# Designing a minibinder around a tryptophan on a DUF2493 domain

A tryptophan is the landmark of this site on the DUF2493 domain-containing protein from an Oscillospiraceae bacterium. It lies beside an aspartate-bearing loop, near a helix and the target's last strand. The 71-residue minibinder meets this surface mainly with its first helix and a strand. Every structure and every effect on binding described here is computed, and none is measured.

Target: MKIAVVGSRTITNVDLAPYLTDCDEIISGGARGVDACAAAYAKEHGIQLTEILPKYERYGRAAPILRNKEIVDAADQILIFWDDKSRGTASVIEYAKKSKKEYQLILLSNH

Starting binder: SEDERLWREARRLIRMIIELMRELNREGGRRVAVIVVGRGVSDEELIRFLRERERELRRELERVRRRRRSQ

Co-folded model of the target and the binder:
């Protein structure tokens, strides 16, 4: 199963193990925060990691949003960590919903 | 549109759930809520799931607060 891991750049300490039990490939955005947790988890467990980076030279300020759509499209399921603040994460939830993609929404109480 | 209205309501419920978890965390409760959305879940179904989750968290917060008062 290809699982995309998505979340805020400010969320730095998430436990991914409960949510990645049948994962053959992790797809992430290559950023800080949740993306970095996903990369570390993939390395630790020998899971294939695919990082889809924003193409700023081509798309300018729209690059992160377009990259996030690529991530959702590439995955079988989306694992989303959100604290109601990240607009980028909110847009991923919206796109996963519109795409009728299966997702897990992990709501976090960060202070 | 109706889709935008339903999404705004879902976002409102999500914010309420996160605030309830902040309160639970201060009371020694949990910090995480998991919502699994299967393929093809409608906006109305999502809102029902969120309302149910919000009610569960309110009951949990009440239980934790009552237990602490009795200690």
């Amino acid at each position: 199963m290809k699982i995309a891991v998505v979340g805020s750049r400010t969320i730095t300490n998430v436990d991914l193990a409960p949510y990645l039990t049948d994962c053959d490939e992790i797809i992430s955005g290559g950023a800080r925060g949740v993306d970095a947790c996903a990369a570390a988890y993939a390395k630790e467990h020998g899971i294939q990691l695919t990082e889809i980076l924003p193409k700023y030279e081509r798309y300018g300020r729209a690059a992160p949003i377009l990259r996030n759509k690529e991530i959702v499209d590439a995955a079988d399921q989306i694992l989303i960590f959100w604290d109601d603040k990240s607009r980028g994460t909110a847009s991923v939830i919206e796109y996963a919903k519109k795409s009728k993609k299966e997702y897990q929404l992990i709501l976090l109480s960060n202070h | 549109s109706e889709d935008e209205r339903l999404w705004r309501e879902a976002r409102r419920l999500i914010r309420m759930i996160i605030e309830l978890m902040r309160e639970l965390n201060r009371e020694g409760g949990r910090r995480v809520a998991v919502i699994v959305v299967g393929r093809g879940v409608s906006d109305e179904e999502l809102i029902r799931f969120l309302r149910e989750r919000e009610r569960e968290l309110r009951r949990e917060l009440e239980r934790v607060r009552r237990r602490r008062r009795s200690q």

All swaps are in the binder. Each mutant is built from and compared with the reference, the best design up to that point.

## The helices and the strand

Binder W7 lies against target I93, E94 and K97 and hydrogen-bonds to E94. I18 rests on target D83, D84 and L107, and G38 grazes target E102. Claim: W7N+I18H+G38K is predicted to bind better than the reference. Agree or disagree?

Result: Disagree; it is predicted to bind far worse. No reliable complex emerges. Losing two large nonpolar side chains is a plausible cause, but the swaps cannot be judged separately.

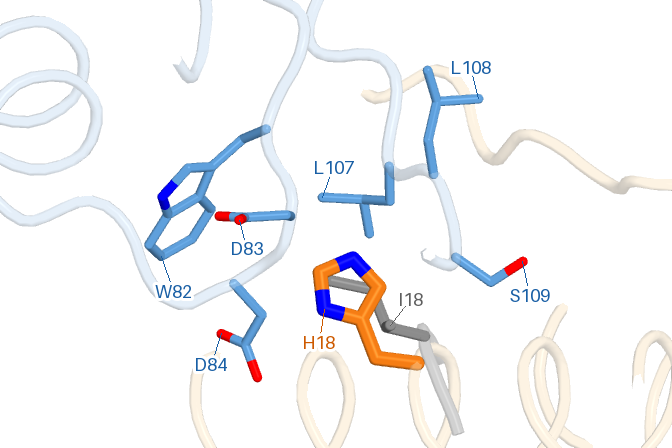
I18H near target W82, D83, D84 and L107, with the old side chain gray, the new one orange and target residues blue. Only one of the repeated predictions is pictured each time, with dashes for its possible hydrogen bonds; a bond that most other predictions lack is treated as absent in the text.

Binder R22 touches target S109 and sits near the like charge of target K85. If R22Y were the only difference from the reference, would predicted binding remain the same?

Result: Yes, roughly. The tyrosine leans on target H111, and binder R11 gains a salt bridge to target D84. The like-charge pairing apparently costs little, and R22 stays.

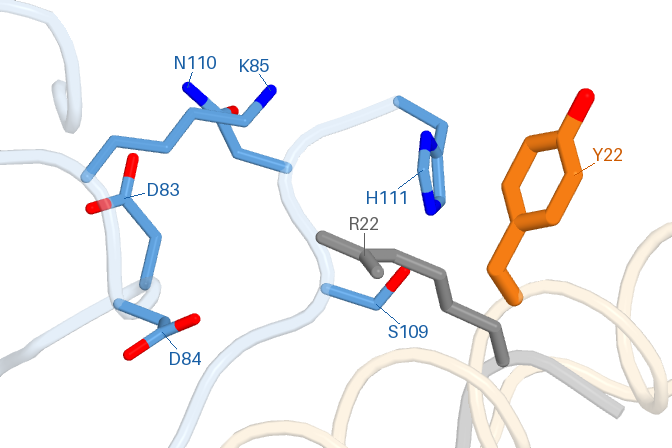
R22Y near target K85, S109 and H111.

Binder V37 meets target Y103 through both backbone and side chain. R39 brushes target K100 and E102, and L46 brushes Y103. Does V37A+R39E+L46V weaken or strengthen the predicted association?

Result: It weakens it greatly, leaving the binder's placement uncertain. Two smaller side chains may loosen the packing around Y103, and glutamate may repel E102, though neither idea is tested alone.

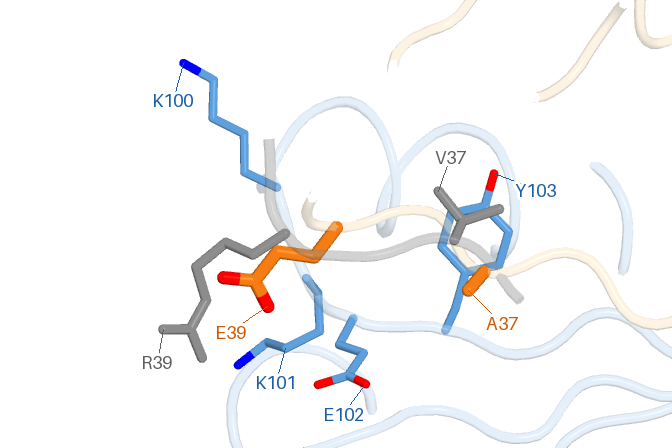
V37A and R39E near target K100, E102 and Y103.

Binder D43, in the second helix, forms a salt bridge with target K97. Claim: D43Q is a better binder in the model. Agree or disagree?

Result: Disagree; predicted binding is far worse, with no dependable docked structure. Neutral glutamine cannot form the salt bridge, which suggests that the charge helps position this design.

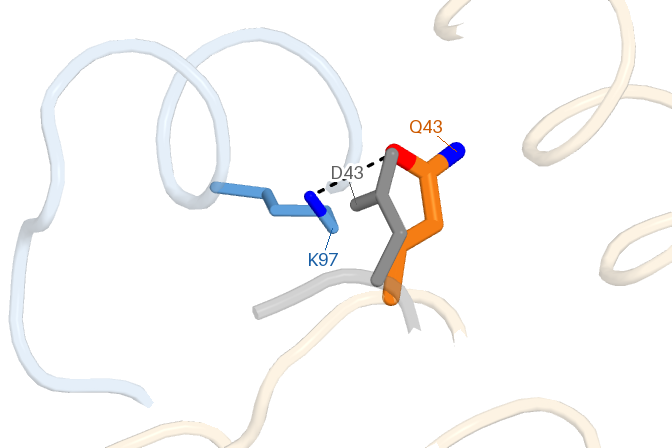
D43Q beside target K97.

## The loop leading into the strand

The backbone of binder R31 hydrogen-bonds to that of target S109. With R31K as the only change, would computed binding stay the same?

Result: Yes, about the same, and the swap is not kept. Lysine makes no lasting target contact, but binder V34 and V36 gain backbone bonds to target L107 and L105. This alternative strand pairing may make up for the loss.

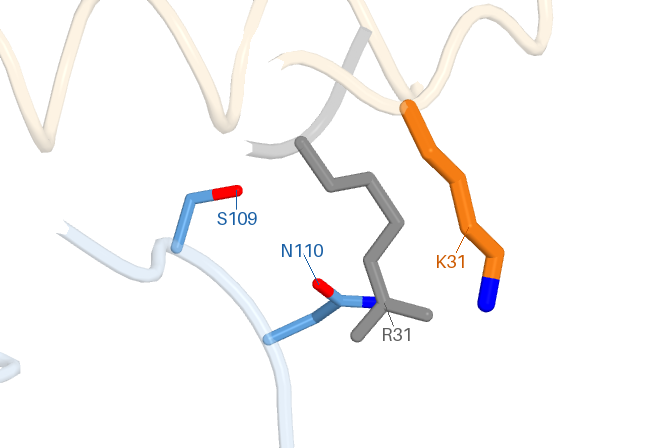
R31K near target S109 and N110.

Binder A33 shares a backbone hydrogen bond with target L107. Does A33V weaken or strengthen the modelled association?

Result: It does neither, so alanine stays. Valine only skims target I106 and L107, and the backbone bond goes, which suggests that this bond is dispensable.

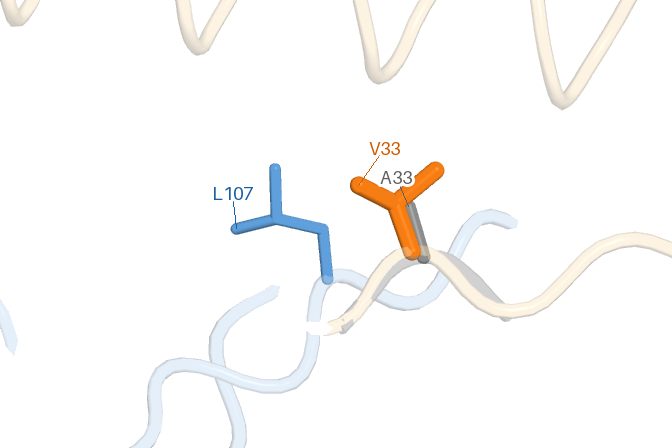
A33V beside target L107.

Binder I35, in the strand, bonds to the backbone of target L105 and rests against target L107. Claim: I35P is expected to bind better than the reference. Agree or disagree?

Result: Agree, it is predicted to bind better and becomes the reference. Proline makes only glancing contact with target L105 and I106. On the helix, binder R11 gains a salt bridge to target D84, and I14 settles against the same residue. Proline lacks a backbone NH and normally disrupts strand pairing, so the gain may come from a reseating of the binder.

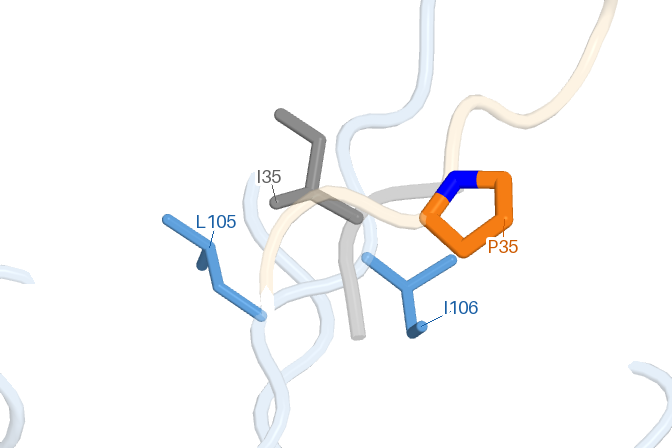
I35P near target L105 and I106, with the old binder laid onto the new pose.

## The first helix and neighboring loops

Binder R11 lies on target W82, the landmark tryptophan, while pairing with target D84. If R11W were the only difference, would predicted binding be unchanged?

Result: No, it would decrease. The new ring touches target W82, A90, I93 and E94, but the salt bridge is gone, as is the hydrogen bond from binder W7 to E94. The added packing seems a poor trade for these polar links.

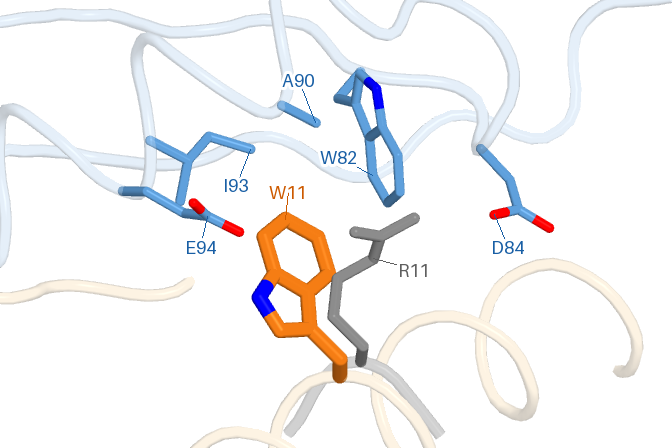
R11W among target W82, D84, A90, I93 and E94.

Binder M21 lies along target L107, L108 and S109. A33 now only grazes target I106 to L108, and G38 grazes target Y103 and Q104. Does M21Q+A33Q+G38N weaken or strengthen the predicted association?

Result: It does neither, and the reference stands. Q21 hydrogen-bonds to the backbone of target L107 and S109, Q33 does so to that of target D15, and N38 just reaches Y103. Meanwhile binder W7 loses its hold on target I93 and E94, so gains and losses may cancel.

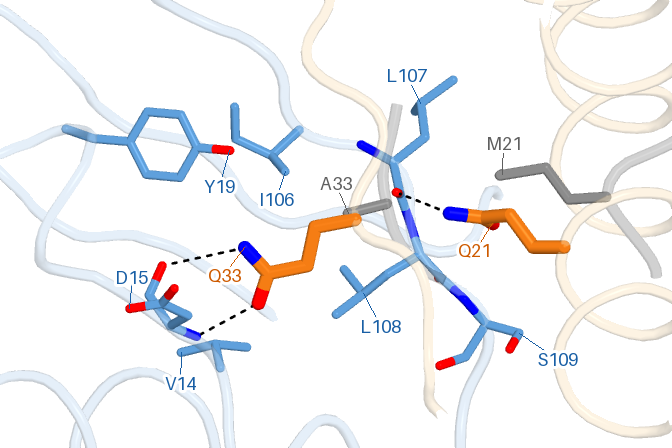
A33Q and M21Q near target D15, Y19 and I106 to S109.

Binder M21 thus still covers target L107 to S109. Claim: M21E improves predicted binding. Agree or disagree?

Result: Disagree; the prediction is far worse. Glutamate hardly reaches L107 and S109, and binder N25 loses its hydrogen bond to S109. A charge that prefers water probably suits this leucine surface poorly.

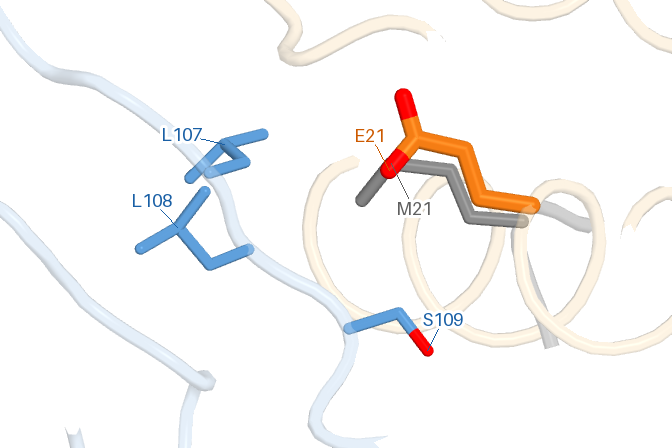
M21E facing target L107, L108 and S109.

In the current reference, binder R31 makes only faint contact with target S109. If R31K were the only difference here, would modelled binding remain the same?

Result: Yes, essentially, and arginine is retained. Lysine touches S109 just as lightly, as one might expect of a similar side chain at the interface's rim.

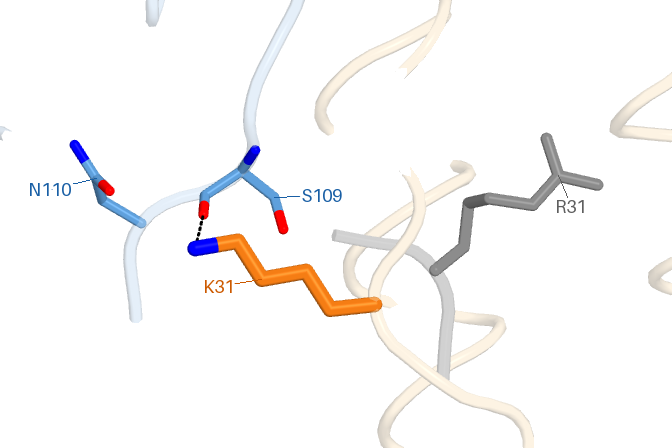
R31K beside target S109 and N110.

Binder N25 hydrogen-bonds to target S109, while A33 and G38 brush the target's last strand. Does N25E+A33Q+G38N weaken or strengthen the computed association?

Result: It strengthens it, and all three swaps enter the reference. E25 keeps the bond to S109. Q33 bonds to the backbone of target D15 and lies against D15, I106 and L108. N38 still makes little contact, but binder V37 gains a backbone bond to target L105. Glutamine's longer reach may help, although no swap can take the credit alone.

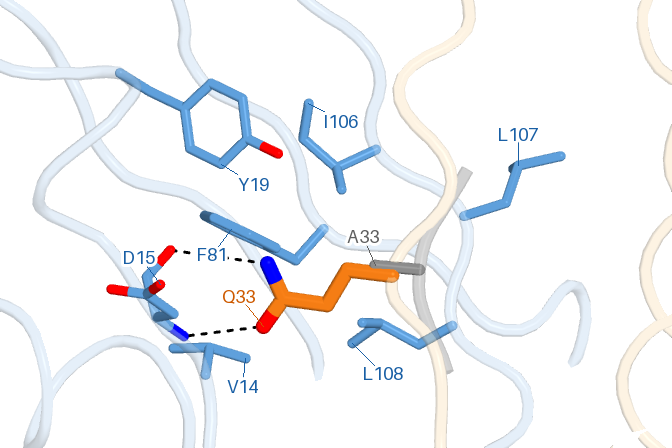
A33Q among target V14, D15, Y19, I106 and L108.

Binder W7 sits on target I93, E94 and K97. V37 pairs with the backbone of target L105, and N38 skims target Q77, Y103 and Q104. Claim: W7T+V37Q+N38Y is a better binder by prediction. Agree or disagree?

Result: Disagree; it is predicted to bind far worse. Q37 hydrogen-bonds to Q104 and Y38 lies on Y103, but T7 has no consistent contact and the bridge from binder D43 to K97 disappears. Both mutants that remove W7 fare badly, which hints at an anchoring role, though each carries other swaps.

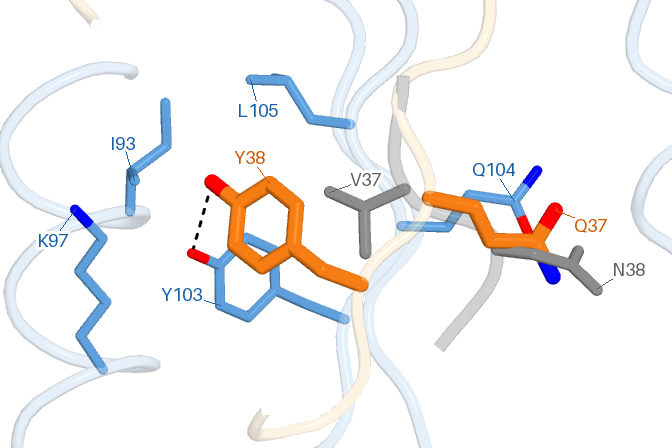
V37Q and N38Y near target Y103, Q104 and L105.

Binder I18 presses against target D83 and D84. If I18V were the only change, would predicted binding hold steady?

Result: No, it would fall. Valine, one carbon smaller, makes only slight contact with target D83, D84, L108 and S109. It seems too short to fill the space between the aspartate loop and the end of the strand.

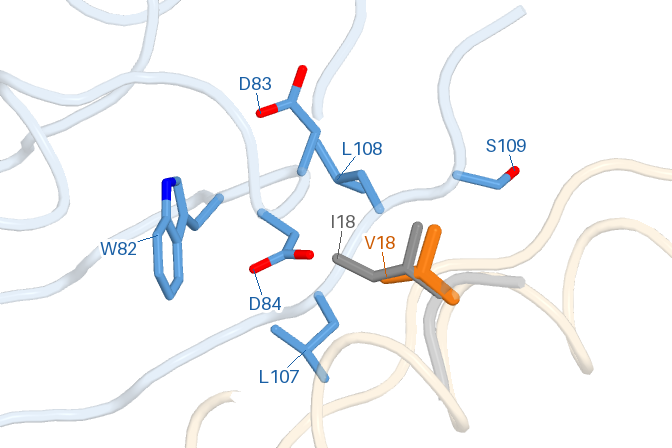
I18V near target D83, D84, L108 and S109.

## Along the target's last strand

Binder V32 grazes target L107 to S109, V37 pairs with the backbone of target L105, and V64 has no regular target contact. Does V32L+V37T+V64A weaken or strengthen the predicted association?

Result: It strengthens it, making this mutant the reference. T37 rests on L105 and hydrogen-bonds to its backbone, while binder R39 gains a hydrogen bond to target Q77. L32 stays peripheral and A64 stays off the interface. Threonine offers valine's branched shape plus a hydroxyl, a plausible advantage that is not isolated here.

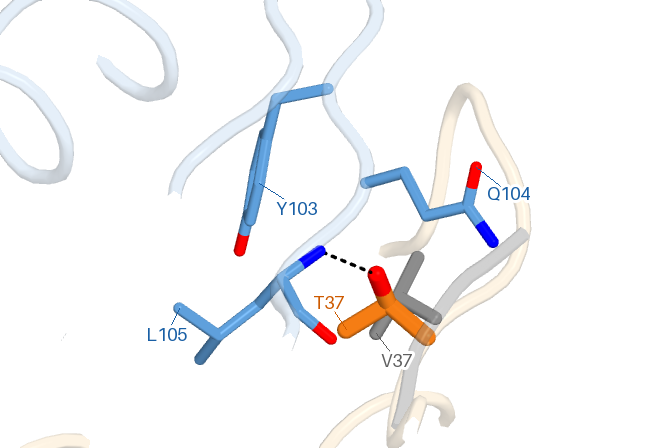
V37T beside target Y103, Q104 and L105.

Binder Q33 touches target V14, D15 and L108 and bonds to the D15 backbone. T37 holds target L105, and R39 bonds to target Q77 and lies on E102. Claim: Q33E+T37V+R39K is modelled to bind better. Agree or disagree?

Result: Disagree; predicted binding is worse. E33 leaves D15 and hydrogen-bonds to target Y19, V37 makes a backbone bond with L105, and K39 keeps E102 but loses Q77. Repulsion between E33 and D15 could contribute, as could either of the other swaps.

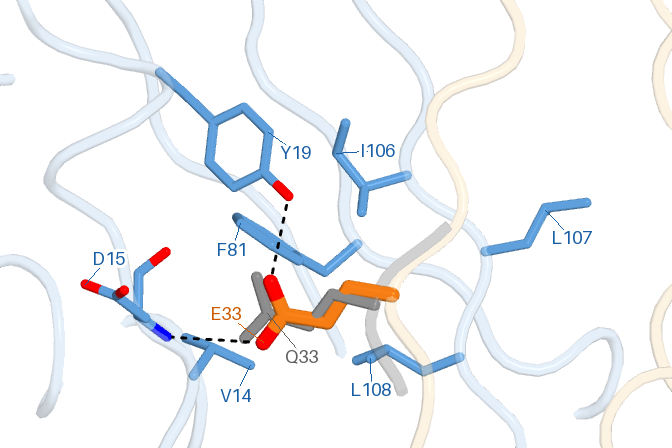
Q33E among target V14, D15, Y19 and L108.

Binder M21 now covers target L107 and L108. If M21Q were the only difference, would computed binding remain the same?

Result: No, it would drop. Glutamine touches L108 and bonds to the L107 backbone, but binder Q33 loses L108 and R39 loses its bond to target Q77. Together with M21E, this suggests a preference for a nonpolar side chain. In the earlier three-swap mutant, the companion swaps may have masked the cost of M21Q.

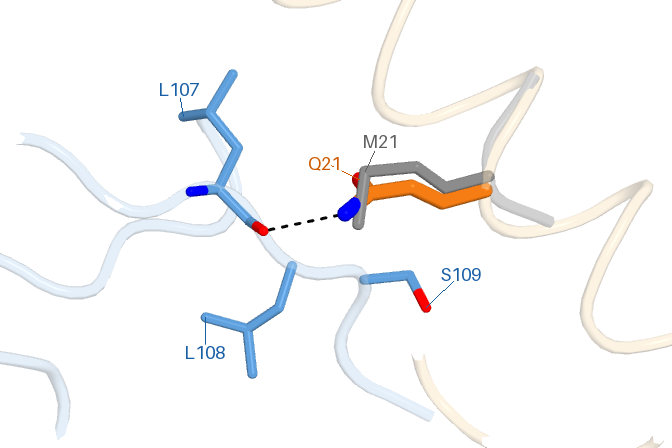
M21Q facing target L107, L108 and S109.

Binder L46, in the second helix, lightly touches target Y103. Does L46I weaken or strengthen the modelled association?

Result: It strengthens it, and the swap is kept. Isoleucine touches Y103 just as lightly, so its own contacts do not explain the gain. Binder T37 and N38 acquire hydrogen bonds to the backbone of target Y103 and K101, respectively, perhaps because altered packing within the binder shifts its strand.

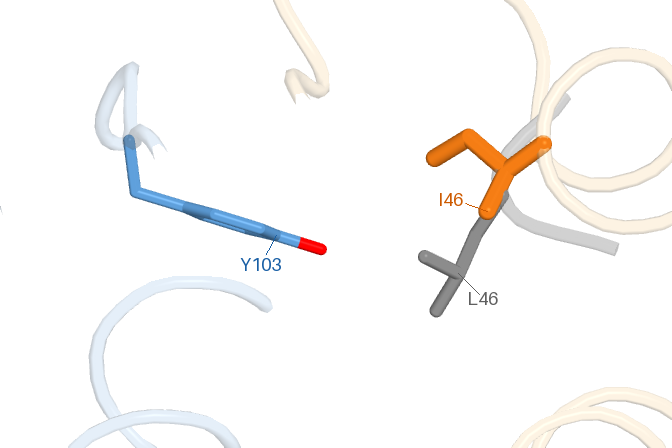
L46I near target Y103.

## The whole interface

The best design overall carries N25E+V32L+Q33 in place of alanine, along with I35P+V37T+G38N+L46I+V64A. It is predicted to bind far better than the starting design, with a confidently modelled interface.

Final binder: SEDERLWREARRLIRMIIELMRELEREGGRRLQVPVTNRGVSDEEIIRFLRERERELRRELERARRRRRSQ

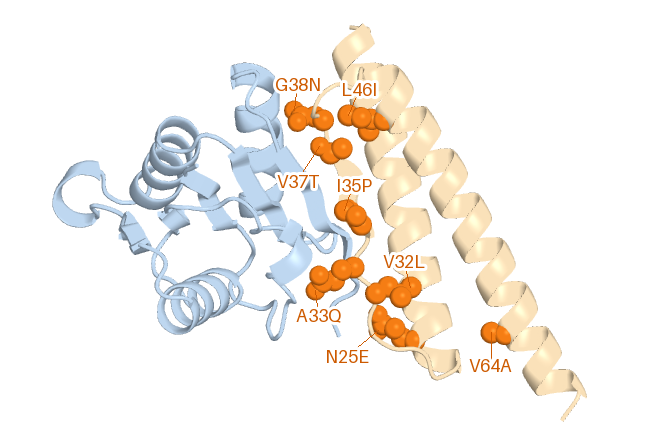
The final complex, with the target pale blue, the binder pale orange and the side chains that differ from the start as orange spheres.

On the binder's first helix, the predictions favor large nonpolar side chains: W7 against target W82, I93 and E94, I14 against W82 and L107, I18 beside D83 and D84, and M21 on L108. Binder R11 and R15 supply positive charge for target D84, while E25 hydrogen-bonds to target S109 and H111.

Along the strand, the favored arrangement has proline at binder position 35, with V34 and V36 pairing to the backbone of target L107 and L105. Polar side chains flank it: Q33 reaches target D15, T37 and N38 bond to the backbone around Y103, and R39 forms a salt bridge with E102. These polar residues are supported only in combination. Behind them, isoleucine is preferred to leucine at position 46.

Binder positions 22 and 31 tolerate the swaps tried. The predictions argue against shrinking I18, making M21 polar or charged, trading R11 for aromatic bulk and, less directly, replacing W7. They also favor keeping the charge on D43, although its bridge to target K97 is not among the final contacts.